A protein surface that mixes polar and oily groups asks two things of a binder: replace the hydrogen bonds that the polar groups make with water, and cover the nonpolar ones without crowding them. The target here, the ribonuclease P protein component from a Bacteroidales bacterium, offers such a site, where aliphatic side chains lie among asparagines and charged residues. The binder is an antibody Fv. All structures and outcomes described here are predicted by a model, and none has been measured.

Target sequence: MYKFPKSERLCSKIEIAKLFSSKDGFLNYPLSVKFHVNESQSPKVKLVIVSPKKYQRLSISRNRIKRLIREAYRLNSQEIKDFSSGNKINIYFAFSFVSQQMVEFDKINIVVSKSLTRIINELKQRIENNNQIDK

Starting design: VH: QVQLLQSGAELVRPGASVTLSCKASGYNFEKGPIHWVKQTPVRGLDWIGAFNPKRNTQASNQKVKGRAILTADKSSSTAYMELRSLTSEDSAVYYCTRLHSFFFEGVWGTGTTVTVSS VL: DVLMTQTPLSLPVSLGGQASISCRSSQSLLDSNGNNLLEWYLQKPGQSPKLLIYKADNLDSGVPDRFSGSGSGTDFTLKISRVETEDLGVYYCFQSFESQRTFGGGTKLEIK

Co-folded model of the target and the binder:
């Protein structure tokens, strides 16, 4: 059916380290979100999904939550991909599941969708600020 | 990949004008302002002004207000600075730069030497 | 205008030694988001300036971790833990807090 292609997985050790040290992020419970961007002539959107043992002890539960987040991303990713392409920027982000309660797909889907929209809106605001020459 | 290529050295007389160019490549020129920086041995680096190609607006420092005209040609991705009523105080190296931002790595041009000589 | 005062003007160091450069601004550079809008640049001989540090303490991409920035508000410091020959040149602090951007006067790093 739908694939989560390797080209959309964040694998660079350097970029993952930048991402988790970034001050750019927010909480849309049950997701903690971090993001980072840079320029590219061939822009890509890449994500990493984290399900810490601290919140979900069973590996079956962690694997299920990662699968739900991947599916929600695939269903909601077109706008952020279009934004990346139109602005010629790579967009790297992390979704970390930070709840001791399991949640169903409908909740995950809403939170992923809202989180992606919020990333786009924050990036739009920063593009506008970057164009400021008067303060 | 991202580059700012500046025009060659200028030798001009006092009272004349000079126009310096800065050609951008490797990015969408409209996505951020181009800044201009003056360098002399005595004063070091001194910010001159900036031009926003998206909004077609400029800002400049008060020392060159009215003498510095900052423009751009979007079709050639080239920024321009015209500096009028030149004096020996205007002899300097002039850089164009895209300053570092959340989105963009900083990039500096190669510099243009302007010599004002009577 | 925001006055940016750098000390020292000239800093001789031994290779492998430590260097420390101070920058003081005439007003706070701390914005409402908690960011200090202070940058450090290095200009090597015959080259254009290059960004080292942004927002006071963030290394730019590709800058070695022997460089570090610190400080907040009006008082900022650049440190180099093990000076190498490639670190020689003039260091400038720069503020972008006000529309009228200003540089410090520069600090020349040179080998003893």

Numbering runs sequentially along each chain rather than following an antibody scheme. Binder residues are marked heavy or light, and unmarked residues belong to the target.

At the start, heavy F102 and heavy F103 in CDR-H3 cover a patch that includes V37 and I89 on the target's strands and L123 and R126 on a helix. CDR-H1 and CDR-H2 meet the end of that helix around N130 and N131, and CDR-L3 holds the tail at I133 and K135. Each step makes one or more swaps in the current lead and is judged against it.

Step 1, heavy Y27H/F103Y, is predicted to bind more weakly. Heavy Y27 in CDR-H1 only grazes E39 and Q41, whereas heavy F103 nestles among V37, I89, L123, R126 and I127. An added hydroxyl may be costly in such oily surroundings, but the variant cannot be placed reliably on the target, and either swap could be responsible.

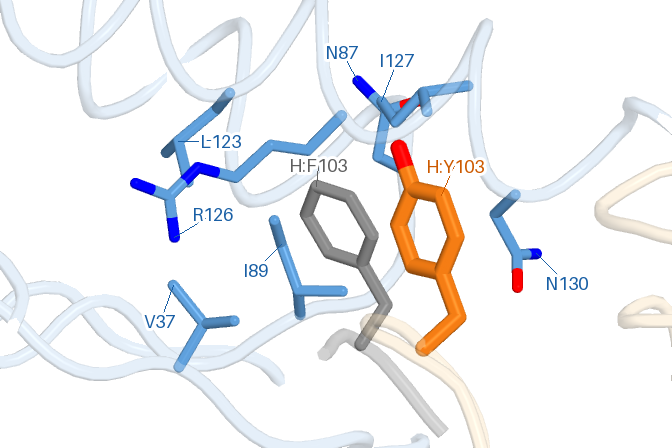
Heavy F103Y, laid onto the earlier design's pose near V37, I89, L123 and R126, with the old side chain gray, the new one orange and target residues blue. These views use one predicted model apiece and draw its polar contacts as dashes; the description keeps to bonds found in a majority of the models.

In step 2, light S99D, the modelled interaction gets weaker. The CDR-L3 serine hydrogen-bonds to the backbone of K135. Aspartate might seem a natural partner for a lysine, but it lacks serine's ability to donate a hydrogen bond, which may matter here. The variant's own contacts are too uncertain to check this.

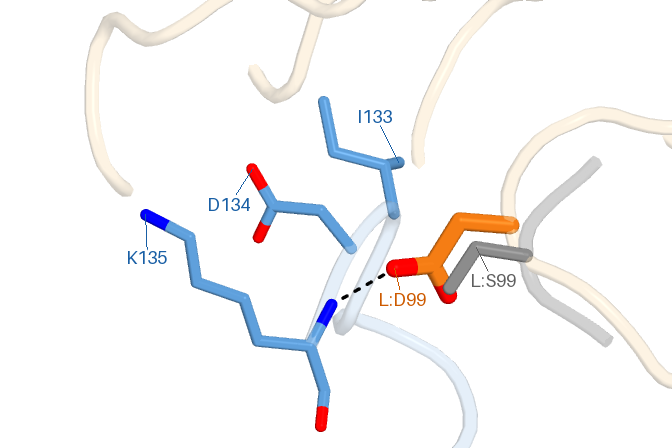
Light S99D beside target I133, D134 and K135.

Step 3, light R101K, also has a negative predicted effect. This CDR-L3 arginine bonds to the backbone of I133 despite lying near the positive charge of K135. Lysine keeps the like charge while giving up the broad, hydrogen-bonding guanidinium group. That is plausibly a poor trade, though no dependable pose emerges. The starting design remains the current lead.

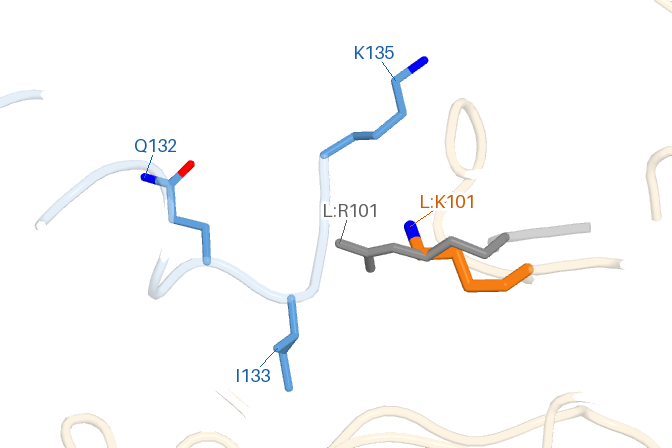
Light R101K with target Q132, I133 and K135.

With heavy G32S/R55K, step 4 is predicted to bind more tightly. Heavy G32 in CDR-H1 only brushes the helix end, while the serine makes a hydrogen bond with N131 involving the backbone, and neighbouring heavy P33 now rests against N131 too. In CDR-H2, lysine preserves arginine's salt bridge to E128. The new contacts suggest a closer fit at the helix end, but the swaps are not tested separately. Both are carried forward.

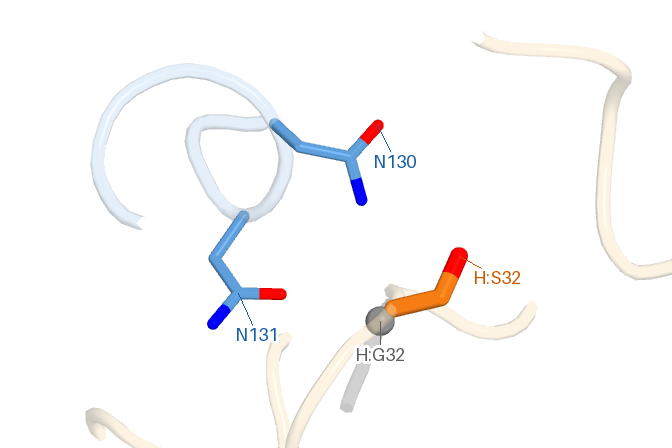
Heavy G32S next to target N130 and N131.

Step 5, heavy Q58A/F103I, leaves predicted binding about the same. Heavy position 58 in CDR-H2 skims I133 with either side chain. The isoleucine retains V37, I89 and I127 but gives up the ring's contacts with L123, R126 and N130, along with a main-chain bond to E39. Heavy K31 also loses its bond to N130. An aromatic ring thus seems dispensable here, though neither swap is kept.

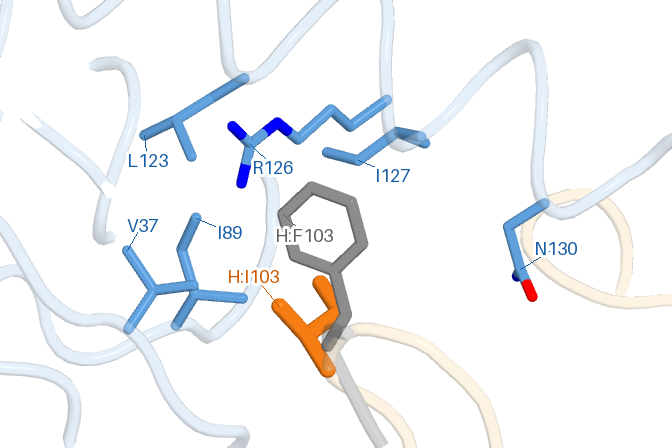
Heavy F103I among target V37, I89, L123 and I127.

For step 6, heavy F104W, the predicted effect is neutral. The larger CDR-H3 ring stays against E39 and exchanges N130 for I89. Elsewhere, backbone hydrogen bonds to N130 and E39 disappear, as does heavy N52's contact with I133, so the losses may cancel any benefit. Phenylalanine stays.

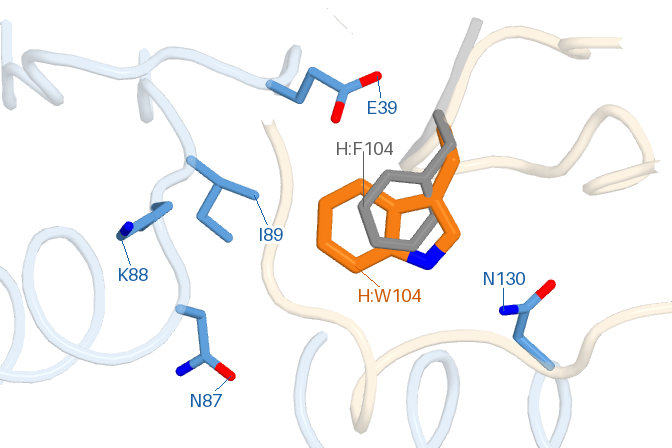
Heavy F104W near target E39, I89 and N130.

Step 7, light F97Y, makes no appreciable difference to the modelled interaction. Either ring in CDR-L3 has only glancing contact with K135, so the hydroxyl apparently has little to work with. The main-chain bond from heavy F103 to E39 is lost without evident cost, and the current lead stands.

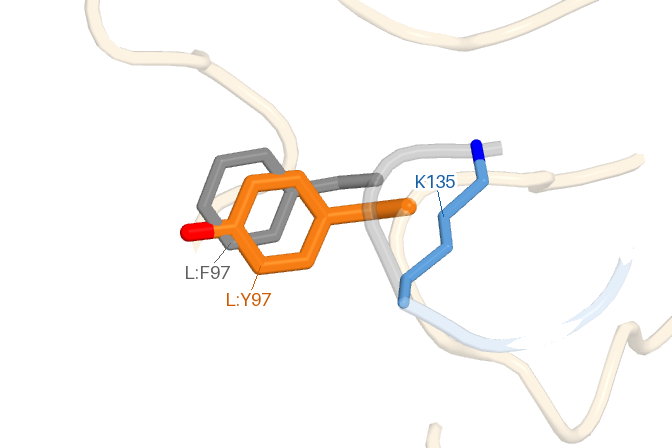
Light F97Y beside target K135.

In step 8, heavy K31V, the modelled interaction gets stronger. The CDR-H1 lysine hydrogen-bonds to N87; valine instead leans on I127 while keeping the backbone bond to N130. Heavy N28 takes over the bond to N87 and adds one to the backbone of G86. A short nonpolar side chain may suit I127 while leaving a neighbour room to do the polar work. The swap is kept, even though heavy F102 lets go of V37 and L123 and heavy F103 loses its bond to E39.

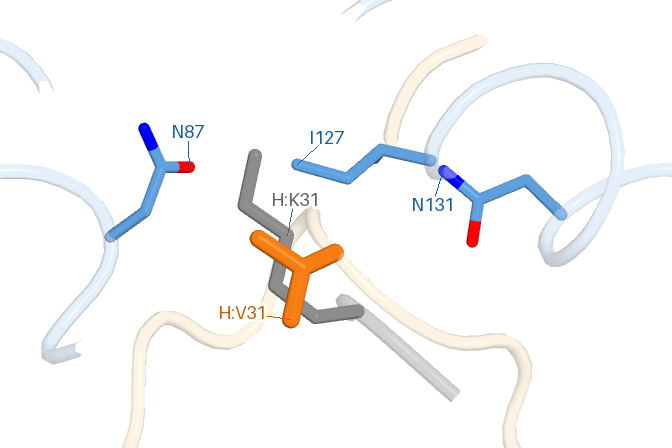
Heavy K31V with target N87, I127 and N131.

Step 9, heavy N52S, has a positive predicted effect. The CDR-H2 asparagine bonds to the backbone of N131, whereas serine bonds to its side chain. Around it, heavy P33 gains contact with N130, heavy K54 with N131 and heavy K55 with E128. The smaller residue may let the loops settle closer, outweighing the loss of heavy S32's bond to N131 and heavy F103's contact with I127. Serine joins the current lead.

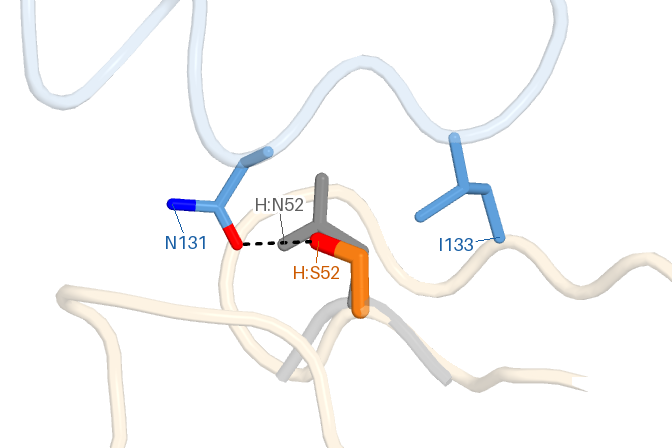
Heavy N52S near target N131 and I133.

Step 10 combines heavy P33S/K54L/Q58A with light F97Y, and predicted binding is essentially unchanged. Heavy P33 lies against N130, N131 and I133; serine replaces that packing with hydrogen bonds to the backbone of N130. Leucine at heavy 54 keeps N131 but loses I127, and the other swaps remain peripheral. Heavy V31 and heavy S32 lose bonds to N131 and N130, respectively, so gains and losses may balance. None of these swaps is adopted.

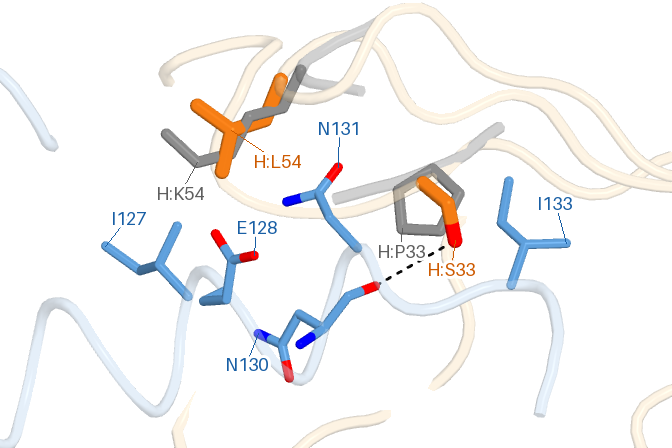
Heavy P33S/K54L with target I127, N130, N131 and I133.

Step 11 makes light F97Y alone in the current lead, with a neutral predicted result. Tyrosine, like phenylalanine, scarcely reaches K135, and light R101 loses its packing against I133. The position seems indifferent to the hydroxyl, and the swap is dropped.

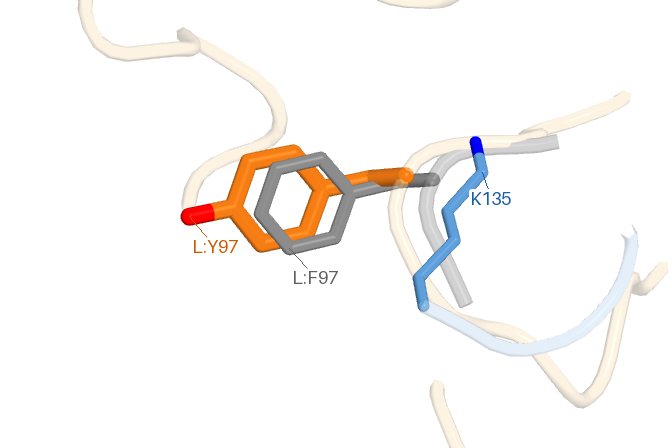
Light F97Y and target K135.

After step 12, heavy S32A, the modelled interaction holds steady. Removing the hydroxyl removes a hydrogen bond to N130 and leaves only faint contact with the helix end. That bond is evidently worth little in this setting, perhaps because it merely replaces one to water. Serine is retained.

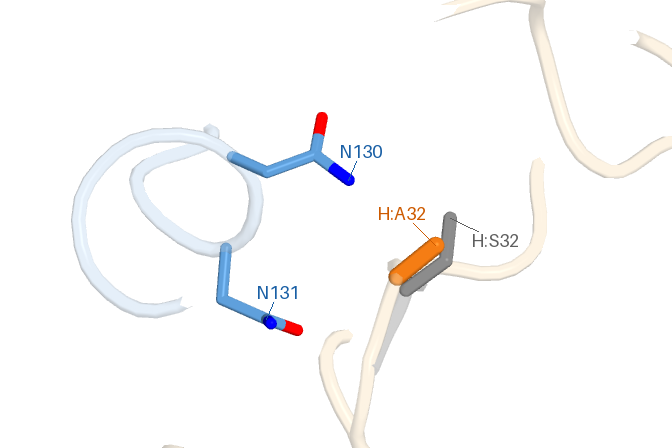
Heavy S32A beside target N130 and N131.

Step 13, heavy G26Q, is predicted to bind about as tightly as the current lead. The backbone bond from this CDR-H1 position to Q41 survives, and the new side chain lies against Q41 as well. Heavy N28 gains packing with N87, while heavy Q1 loses its bond to Q41. With no net gain, glycine stays.

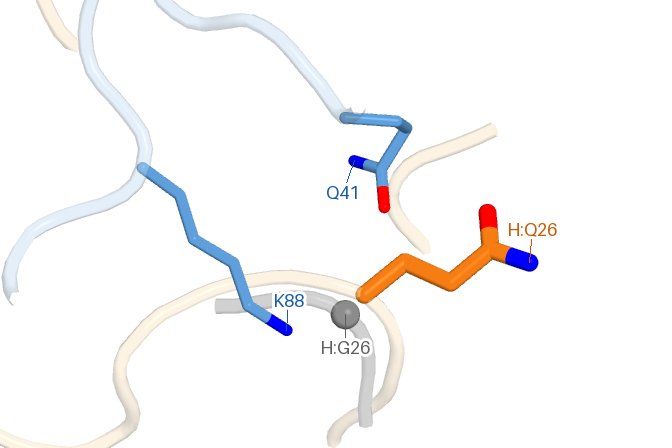
Heavy G26Q near target Q41 and K88.

In step 14, heavy K55T/Q58V/A59Y/F103E, the predicted effect is negative. Threonine at heavy 55 forfeits the salt bridge to E128 and a hydrogen bond to Q132. Glutamate at heavy 103 pairs with R126 but leaves I89 and L123, and puts a charge against nonpolar V37. Valine at heavy 58 makes no lasting contact, while tyrosine at heavy 59 adds a bond to the backbone of N131 and contact with D134. Bonds to N130 and K135 are lost elsewhere. The broken ion pair and the cost of dehydrating a carboxylate are plausible causes, but no single swap can be blamed.

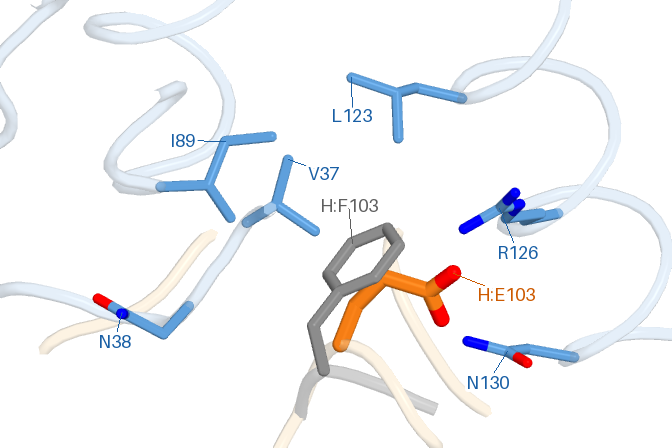
Heavy F103E among target V37, I89, L123 and R126.

Step 15, heavy P33A/Q58A/F102L/F103I, is predicted to bind more tightly. Alanine at heavy 33 gives up proline's packing and forms a main-chain hydrogen bond with N130, presumably using the backbone NH that proline lacks. Leucine at heavy 102 keeps the contact with R126. Isoleucine at heavy 103 holds V37 and I89, exchanging L123 for N38 and R126, and heavy 58 stays marginal. Heavy V31 loses I127 and its bond to N131, and heavy S32 its bond to N130. A similar main-chain bond in step 10 and the heavy Q58A/F103I pair in step 5 come with no gain, so the credit belongs to the combination. All four swaps are carried forward.

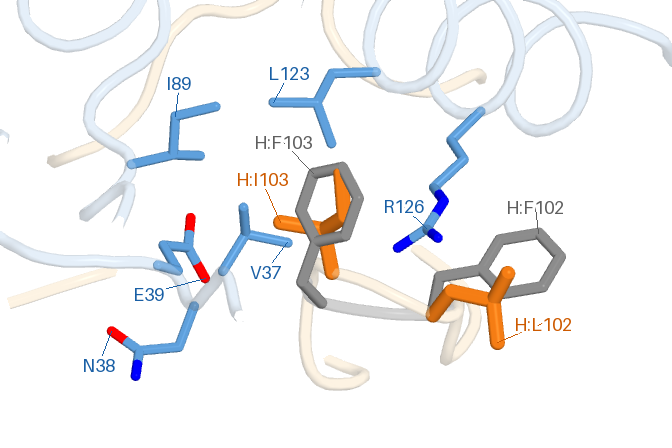
Heavy F102L/F103I with target V37, N38, I89, L123 and R126.

With step 16, heavy G26S, the modelled interaction gets weaker. The backbone bond to Q41 persists, and the larger glutamine is tolerated in the earlier lead of step 13, so simple crowding is unconvincing. The contacts do not explain this result, and the swap is discarded.

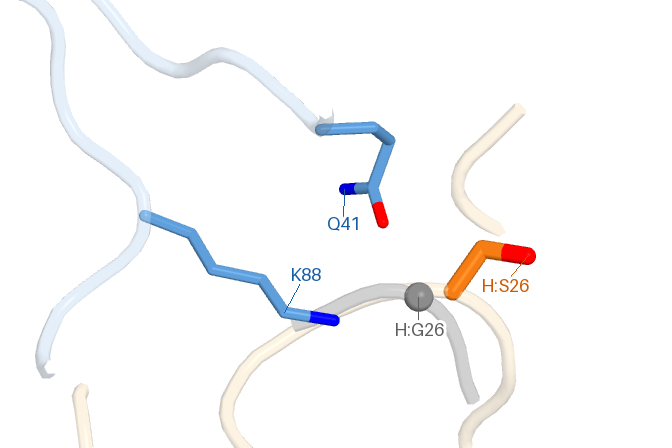
Heavy G26S near target Q41 and K88.

The best design overall comes from step 15. It carries heavy K31V/G32S/P33A/N52S/R55K/Q58A/F102L/F103I with an unchanged light chain. Its interface is modelled with confidence, and it is predicted to bind far more tightly than the start.

Final design: VH: QVQLLQSGAELVRPGASVTLSCKASGYNFEVSAIHWVKQTPVRGLDWIGAFSPKKNTAASNQKVKGRAILTADKSSSTAYMELRSLTSEDSAVYYCTRLHSLIFEGVWGTGTTVTVSS VL: DVLMTQTPLSLPVSLGGQASISCRSSQSLLDSNGNNLLEWYLQKPGQSPKLLIYKADNLDSGVPDRFSGSGSGTDFTLKISRVETEDLGVYYCFQSFESQRTFGGGTKLEIK

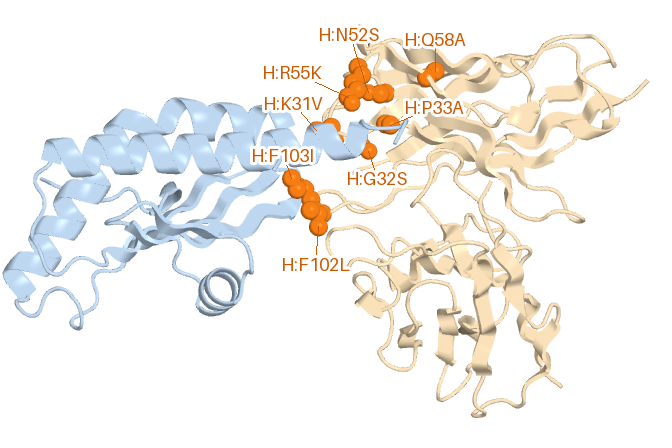
The whole final complex, with the target pale blue, the binder pale orange and side chains that differ from the start as orange spheres.

The predictions favor a binder that meets the helix end at N130 and N131 with compact side chains and backbone hydrogen bonds. Valine at heavy 31 and serine at heavy 52 have the clearest support, since each improves predicted binding alone; alanine at heavy 33 is supported only in combination, and heavy 32 accepts serine or alanine. Over V37, I89 and the stalk of R126, the favored designs keep heavy 102 to 104 nonpolar, with no need for a ring at heavy 102 or 103. Positive side chains at heavy 55 and heavy 98 pair with E128 and E39, heavy N28 bonds to G86 and N87, and alanines at heavy 50 and 59 cover I133.

The predictions also favor keeping light S99 and light R101, which bond to the backbone of the target's tail, and avoiding light S99D, light R101K and heavy G26S. A hydroxyl or a charge at heavy 103 and loss of the positive charge at heavy 55 also look unfavorable, though that evidence comes only from combined swaps.